# Substitutions in a minibinder against a Sphingomonas copper-binding protein

Our target was a copper-binding protein from Sphingomonas: MTTKSIIIAGTALLLAPGSTTAWAQSAKPAAAAKVGTGAGTITALDTRAGTVTIKHGAIPAIGWPAMTMTFRASPPTLLKNLRTGQRVGFTAKAQGMNAEVTAIRPQ

Our starting point was a 67-residue minibinder: SVEELYKFVLSFLEEIRKEARSPYDRIQAENAIQMLKALADHEEKLREILEFARSLREKVRRDNASQ

Predicted complex (target, then binder):
């Protein structure tokens, strides 16, 4: 016979208040990601990590100059048929220095 | 000077990249280094990158301390 499941709305449970974090949660309205379309050449792929490094032209919609950036592919299967040296068009989603591609294809 | 600020921020980010155990944090440090190189003459942008680097370092040290 099992004890009763006294699942109580423990409520905030106990998290020690404060330990969390004003710094991350309250202040990041800029957590909204910026999305833009870019083009460039793949200079590296890491399919185990799900990342692609692209030397790209400017992406004005997210405020980036021409540079070389490493993106996580979301989902990682986007990288399946790509190779270093390919020219690609891609959709970037940037949130601070966090960079993702959500679409990528050879040009 | 802007050059001294650039060298400081670059060195700071390189140390974060070495200390970070998370691939995500290493990528963020590497991307910040690339942004720094692309914007080297823009003091205001260098200071924005420095602020990001300070936040990233705190996270990395917190993660390392909990392991």
């Amino acid at each position: 016979m099992t004890t009763k499941s006294i699942i109580i709305a423990g409520t905030a449970l106990l998290l020690a208040p404060g330990s969390t974090t004003a710094w991350a949660q309250s202040a990041k309205p800029a957590a909204a990601a910026k999305v833009g379309t870019g083009a460039g050449t793949i200079t590296a792929l890491d399919t185990r990590a799900g990342t692609v490094t692209i030397k790209h032209g400017a992406i004005p919609a997210i405020g980036w100059p021409a540079m070389t950036m490493t993106f996580r592919a979301s989902p990682p299967t986007l990288l399946k048929n790509l190779r270093t040296g390919q020219r690609v068009g891609f959709t970037a989603k940037a949130q601070g220095m966090n960079a993702e591609v959500t679409a990528i294809r050879p040009q | 000077s802007v050059e001294e600020l650039y060298k400081f921020v670059l060195s700071f980010l390189e140390e974060i990249r070495k200390e970070a155990r998370s691939p995500y944090d290493r990528i963020q440090a590497e991307n910040a280094i690339q942004m720094l190189k692309a914007l080297a003459d823009h003091e205001e942008k260098l200071r924005e990158i420095l602020e990001f680097a300070r936040s990233l370092r705190e996270k990395v040290r917190r993660d390392n301390a909990s392991q």

Let's begin with the site. The target offered a strand running from Met67 to Arg72, with Trp64, Pro65, Met97 and Asn98 nearby, and the binder laid its second helix across this surface. Binder Tyr24 and Ile27 met target Arg72 and Thr70 at one end, while binder Met35, Ala38 and Leu39 covered the greasier patch at the other. From the binder's third helix, Phe52 reached target Met97.

Every structure and outcome here came from computation, with nothing measured at the bench. Each mutant was made from the best binder so far, the incumbent, and compared with it.

## Tyrosine 24 to tryptophan

Tyr24, early in the binder's second helix, lay against target Arg72 and hydrogen-bonded to Asn98. From what the model said, tryptophan here likely enhanced binding, and this mutant became the incumbent.

The binder shifted on the target, and Trp24 gave up the hydrogen bond but covered target Thr51 as well as Arg72. A broader ring plausibly suited the threonine's methyl group and the arginine's flat face.

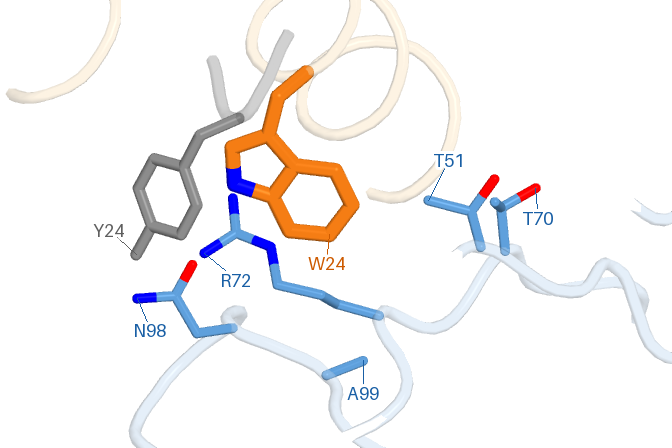
Tyrosine 24 to tryptophan, with the old side chain in gray, the new one in orange, and target residues including Thr51, Arg72 and Asn98 in blue. In every panel, a dashed line is a polar contact in that particular model; the description keeps to bonds found in a majority of the models.

## Alanine 38 to tryptophan

Toward the other end of the helix, binder Ala38 now rested on target Pro65. With tryptophan there, the model suggested, the binder may well have bound far less avidly.

No reliable placement on the target emerged. Presumably the large ring could not fit where a methyl group had met the target's loop.

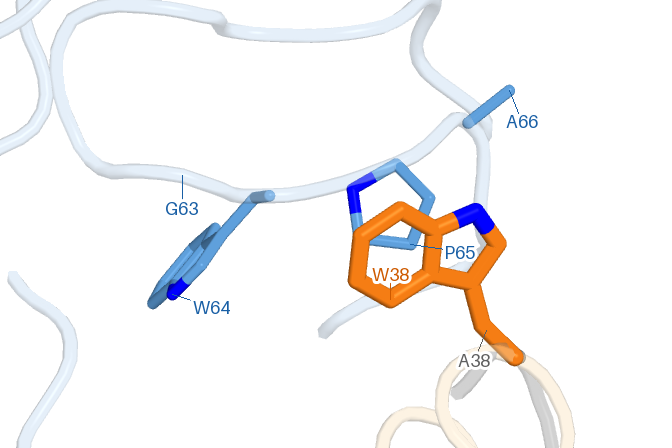
Alanine 38 to tryptophan, laid onto the earlier design's pose beside target Trp64, Pro65 and Ala66.

## Alanine 38 to methionine

The same alanine, still against target Pro65, next became methionine. This made predicted binding weaker, so Ala38 stayed.

Met38 reached the proline, but binder Leu39 lost its contact there. Both substitutions suggested that space was tight, with a flexible chain easier to accommodate than a rigid ring.

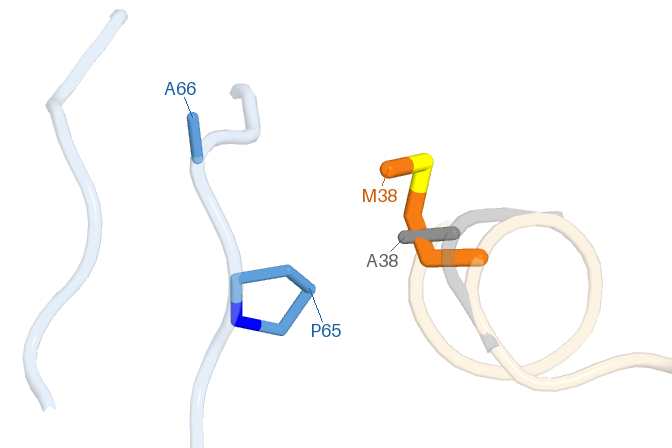
Alanine 38 to methionine, beside target Pro65 and Ala66.

## Alanine 32 to aspartate

In the middle of the helix, binder Ala32 just grazed target Met97. The aspartate variant probably bound far less strongly, going by the prediction, and was dropped.

The model could not place it with confidence. One likely difficulty was the cost of stripping water from a charged group beside a nonpolar methionine.

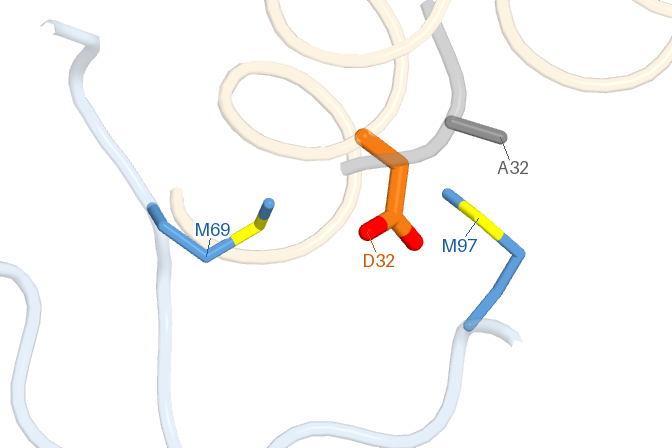
Alanine 32 to aspartate, laid onto the earlier design's pose near target Met69 and Met97.

## Asparagine 31 to valine

Binder Asn31 sat against target Met69 and Thr70 and hydrogen-bonded to the backbone of Thr70. Changing it to valine probably impaired binding severely, according to the model, and Asn31 was kept.

Again there was no dependable complex to inspect. Valine's side chain cannot form that hydrogen bond, and its branched shape suits helices poorly. Either could have mattered.

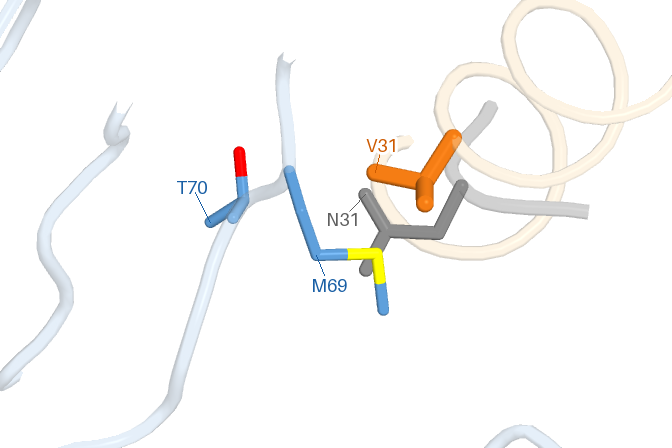
Asparagine 31 to valine, with target Met69 and Thr70.

## Isoleucine 27 to tryptophan

One helical turn earlier, binder Ile27 leaned on target Thr70. Tryptophan rendered the binder less potent in predicted binding, and the incumbent stood.

Trp27 still touched the threonine but found no new partner, while binder Ala38 came away from target Pro65. The extra bulk may have tilted the helix.

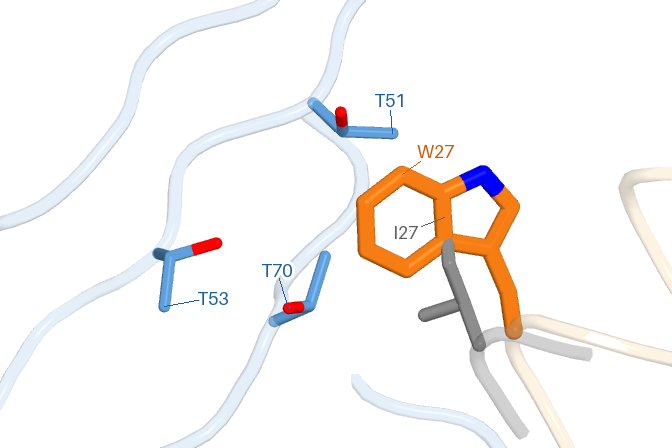
Isoleucine 27 to tryptophan, near target Thr51, Thr53 and Thr70.

## Methionine 35 to glutamine

Binder Met35 nestled among target Trp64, Met67 and Met97. From what the model said, glutamine likely had no appreciable effect on binding, and it was not carried forward.

Gln35 met target Met67, Met69 and Met97 but left Trp64, and binder Ala38 lost touch with target Pro65. A flexible chain of similar length could apparently stand in, even with a polar tip.

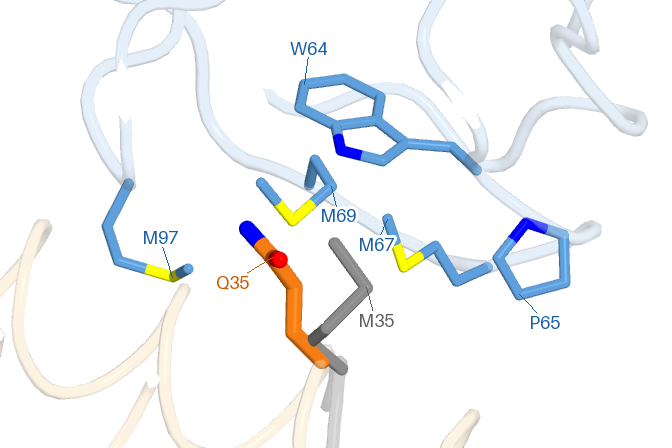
Methionine 35 to glutamine, among target Trp64, Met67, Met69 and Met97.

## Isoleucine 49 to valine

Now to the binder's third helix, where Ile49 pressed against target Met97. With valine, the modelled binder may well have held the target less avidly, so isoleucine remained.

Val49, one carbon smaller, only brushed the methionine. That extra reach seems to have been useful.

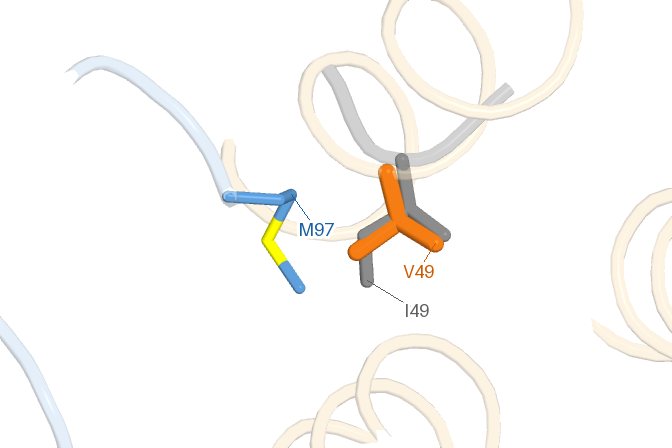
Isoleucine 49 to valine, beside target Met97.

## Glutamine 28 to asparagine, glutamine 34 to leucine and methionine 35 to isoleucine

Binder Gln28 lightly touched target Asn98, binder Gln34 skimmed target Met67 and Thr68, and binder Met35 occupied the patch around target Trp64. Together, the three substitutions made predicted binding much weaker, and none was kept.

The model settled on no convincing arrangement. Isoleucine's branch near the backbone might have fitted the patch badly, but we could not separate its effect from the others.

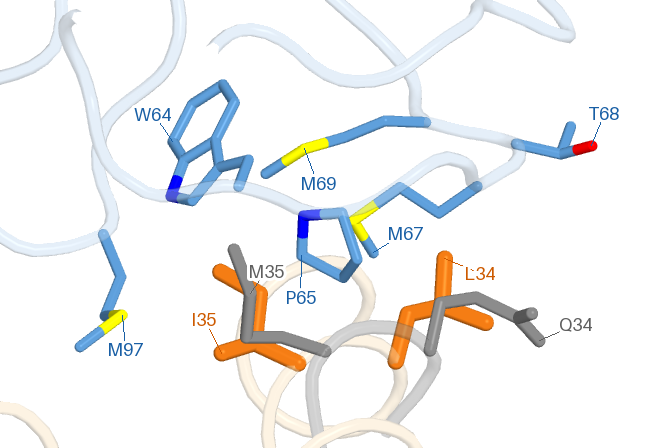
Methionine 35 to isoleucine and glutamine 34 to leucine, near target Trp64, Met67, Thr68 and Met97.

## Tryptophan 24 to leucine, isoleucine 27 to tyrosine and glutamine 28 to arginine

Binder Trp24 covered target Thr51 and Arg72, while binder Ile27 met target Thr70 and binder Gln28 grazed target Asn98. By the model's estimate, the triple variant probably bound less strongly, and it was set aside.

Tyr27 kept the contact with target Thr70, but neither Leu24 nor Arg28 found a lasting partner. Losing the broad ring was a plausible cause, though this mutant did not isolate it.

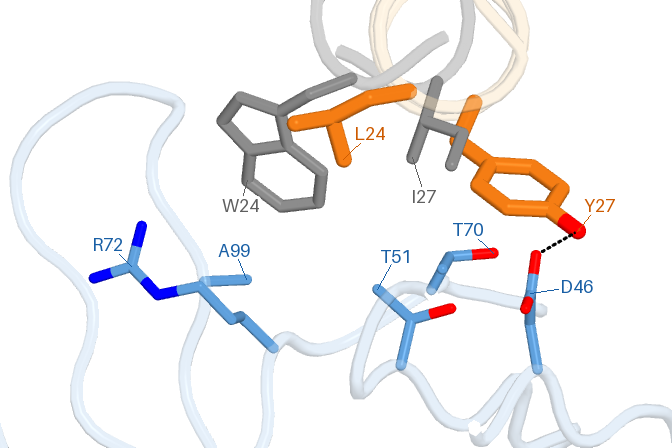
Isoleucine 27 to tyrosine and tryptophan 24 to leucine, with target Thr51, Thr70 and Arg72.

## Methionine 35 to phenylalanine

Back to binder Met35, between target Trp64, Met67 and Met97. In the prediction, phenylalanine probably improved binding, giving us a new incumbent.

Phe35 retained those partners and added target Met69. Methionines pack well around aromatic rings, so this nonpolar ring likely filled the patch more completely than a slender chain.

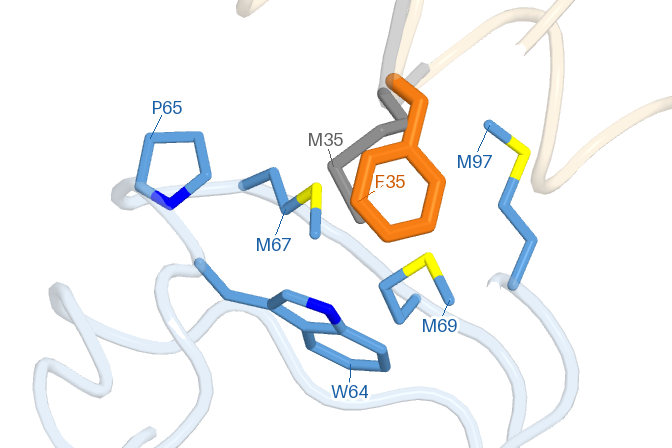
Methionine 35 to phenylalanine, among target Trp64, Met67, Met69 and Met97.

## Proline 23 to arginine, aspartate 41 to glycine and serine 66 to alanine

Binder Pro23 lay in the second helix, Asp41 in a loop and Ser66 in the third helix, none in consistent contact with the target. The substitutions rendered the binder more potent in computed binding, and all three were carried forward.

Arg23 formed a salt bridge with target Asp46, while binder Gly41 and Ala66 stayed off the interface. Charge pairing was the most visible explanation, but the other two could have helped through the binder's fold.

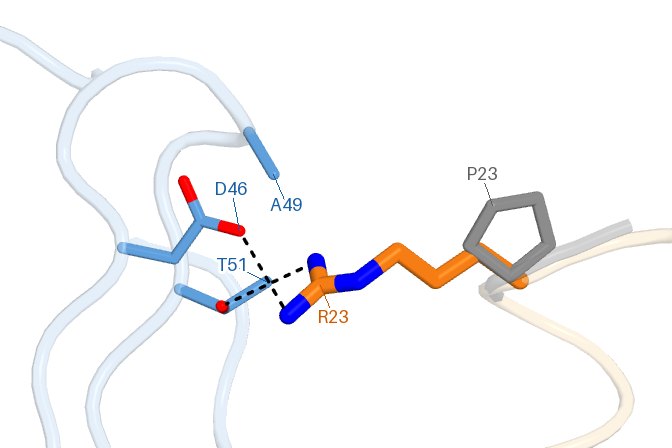
Proline 23 to arginine, near target Asp46, Ala49 and Thr51.

## Tryptophan 24 to tyrosine and phenylalanine 35 to tyrosine

In this incumbent, Trp24 rested on target Arg72, and binder Phe35 on target Trp64, Met67, Met69 and Met97. From what the model said, tyrosines at both positions likely diminished binding greatly, and neither was kept.

Tyr24 only brushed target Asn98, and Tyr35 touched target Pro65, Met67 and Met97. Binder Ala32, Gln34 and Ala38 gained contacts, while Ile49 lost target Met97. Those gains evidently did not compensate, and either tyrosine could have been responsible.

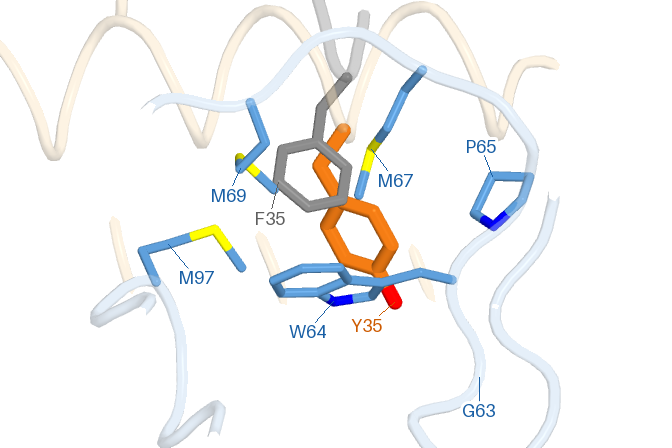
Phenylalanine 35 to tyrosine in the double mutant, with target Trp64, Pro65, Met67 and Met97.

## Phenylalanine 35 to tyrosine

Here only binder Phe35 changed, in its place among target Trp64 and the methionines. With tyrosine, the binder may well have bound far less avidly, the model indicated, so phenylalanine stayed.

Tyr35 traded target Met69 for Pro65, and target Met97 met binder Ala32 instead of Ile49. Since glutamine had been tolerated, polarity alone was an unlikely cause. More probably, the rigid ring held its hydroxyl where it fitted poorly.

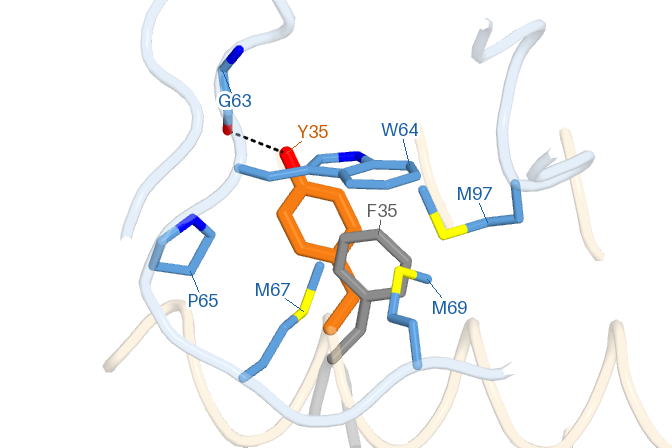
Phenylalanine 35 to tyrosine, with target Trp64, Pro65, Met69 and Met97.

## Glutamine 34 to asparagine and phenylalanine 52 to tyrosine

Binder Gln34 made only glancing contact with target Met67 and Thr68, and binder Phe52 lay on target Met97. This pair of substitutions made predicted binding stronger, and the mutant became the incumbent.

Asn34 hydrogen-bonded to the backbone of target Thr68. Tyr52 kept target Met97 and added a hydrogen bond to Asn98. Binder Gln28 also bonded to that asparagine, and binder Trp24 regained target Thr51. Well-placed polar groups probably helped, though neither substitution was tested alone.

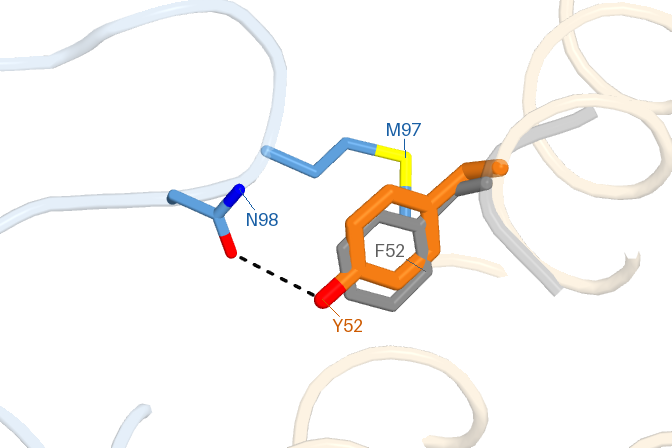
Phenylalanine 52 to tyrosine, with the old binder laid onto the new pose beside target Met97 and Asn98.

## Arginine 23 to serine, asparagine 34 to proline and phenylalanine 35 to tyrosine

Binder Arg23 paired with target Asp46, binder Asn34 bonded to target Thr68, and binder Phe35 filled the methionine patch. Replacing all three probably impaired binding badly, as modelled, and the incumbent held.

No trustworthy pose resulted. Serine cannot make a salt bridge, proline tends to break a helix, and this tyrosine had already fared poorly alone, so each might have contributed.

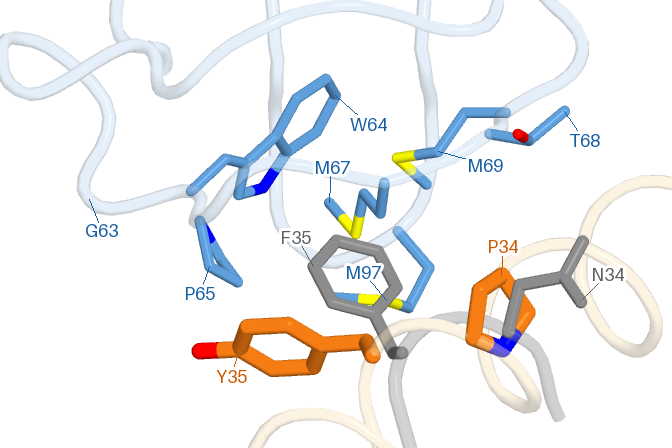
Phenylalanine 35 to tyrosine and asparagine 34 to proline, near target Trp64, Met67, Thr68 and Met97.

## Alanine 32 to serine

Binder Ala32 was still only just touching target Met97. The serine variant was predicted to bind far less strongly and was discarded.

Ser32 made the same faint contact, while binder Gln28 lost its hydrogen bond to target Asn98. The contacts hardly explained so large a loss. Taken with aspartate, the result suggested that this position needed to stay small and nonpolar.

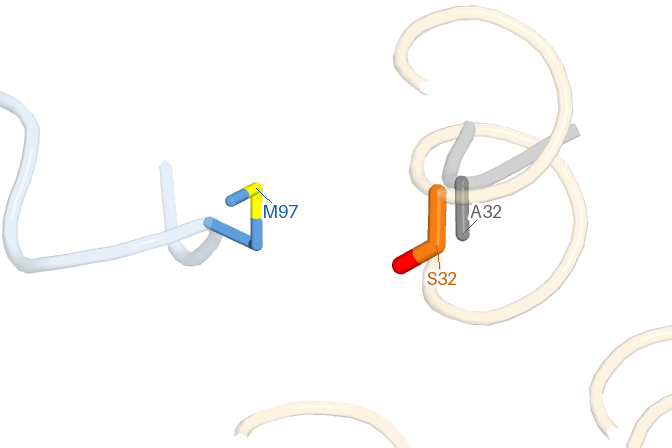
Alanine 32 to serine, beside target Met97.

## Tryptophan 24 to tyrosine

Binder Trp24 lay across target Thr51 and Arg72. Restoring the original tyrosine probably impaired binding sharply, by the model's account, so tryptophan remained.

Tyr24 merely grazed target Arg72 and Asn98, and binder Tyr52 lost its hydrogen bond to the latter. The larger ring may have steadied neighbouring interactions as well as making its own.

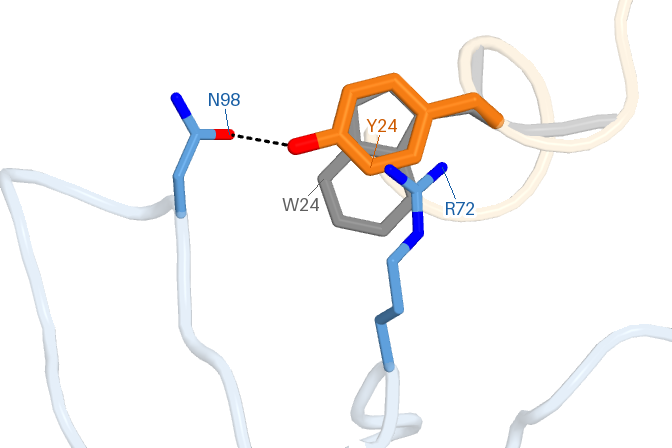
Tryptophan 24 to tyrosine, with the old binder laid onto the new pose near target Arg72 and Asn98.

## Leucine 39 to valine

Binder Leu39 rested against target Pro65. From what the model said, valine likely left binding about the same, and the incumbent kept its leucine.

Val39 still reached the proline, suggesting that either nonpolar side chain could serve at this edge.

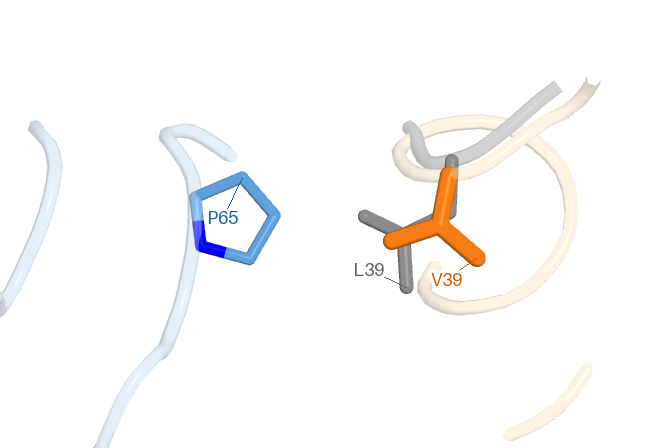
Leucine 39 to valine, beside target Pro65.

## What this target wanted from a binder

The best design overall was the incumbent established by glutamine 34 to asparagine and phenylalanine 52 to tyrosine: SVEELYKFVLSFLEEIRKEARSRWDRIQAENAINFLKALAGHEEKLREILEYARSLREKVRRDNAAQ

It also carried Arg23, Trp24, Phe35, Gly41 and Ala66. It was predicted to bind far better than the starting design, and its interface was modelled with confidence.

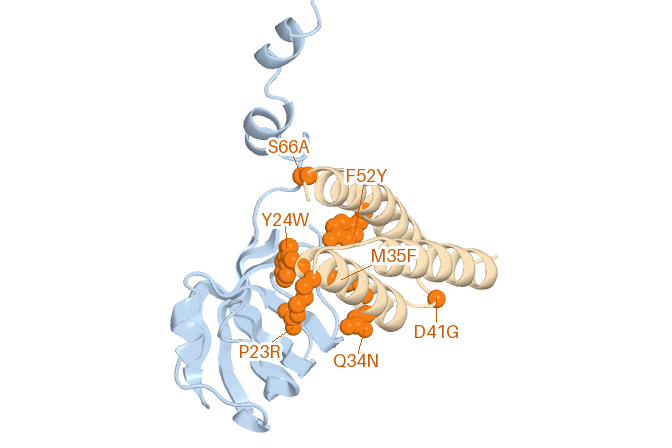
The whole final complex, with the target in pale blue, the binder in pale orange, and side chains that differ from the start as orange spheres.

So what should you take away? The predictions favored two aromatic anchors on the binder: tryptophan at 24, over target Thr51 and Arg72, and phenylalanine at 35, among target Trp64, Pro65, Met67, Met69 and Met97. Isoleucines at binder positions 27 and 49 supplied packing against target Thr70 and Met97.

Between the anchors, the favored design had asparagines at 31 and 34, bonding to the backbone of target Thr70 and Thr68. Its Gln28 and Tyr52 bonded to target Asn98, and its Arg23 paired with target Asp46, although the support for positions 23, 34 and 52 came only from combined substitutions.

The predictions also favored keeping alanine at binder positions 32 and 38, and allowed leucine or valine at 39. They argued against polar groups at 32, extra bulk at 27 or 38, valine at 31 or 49, and tyrosine in place of either anchor.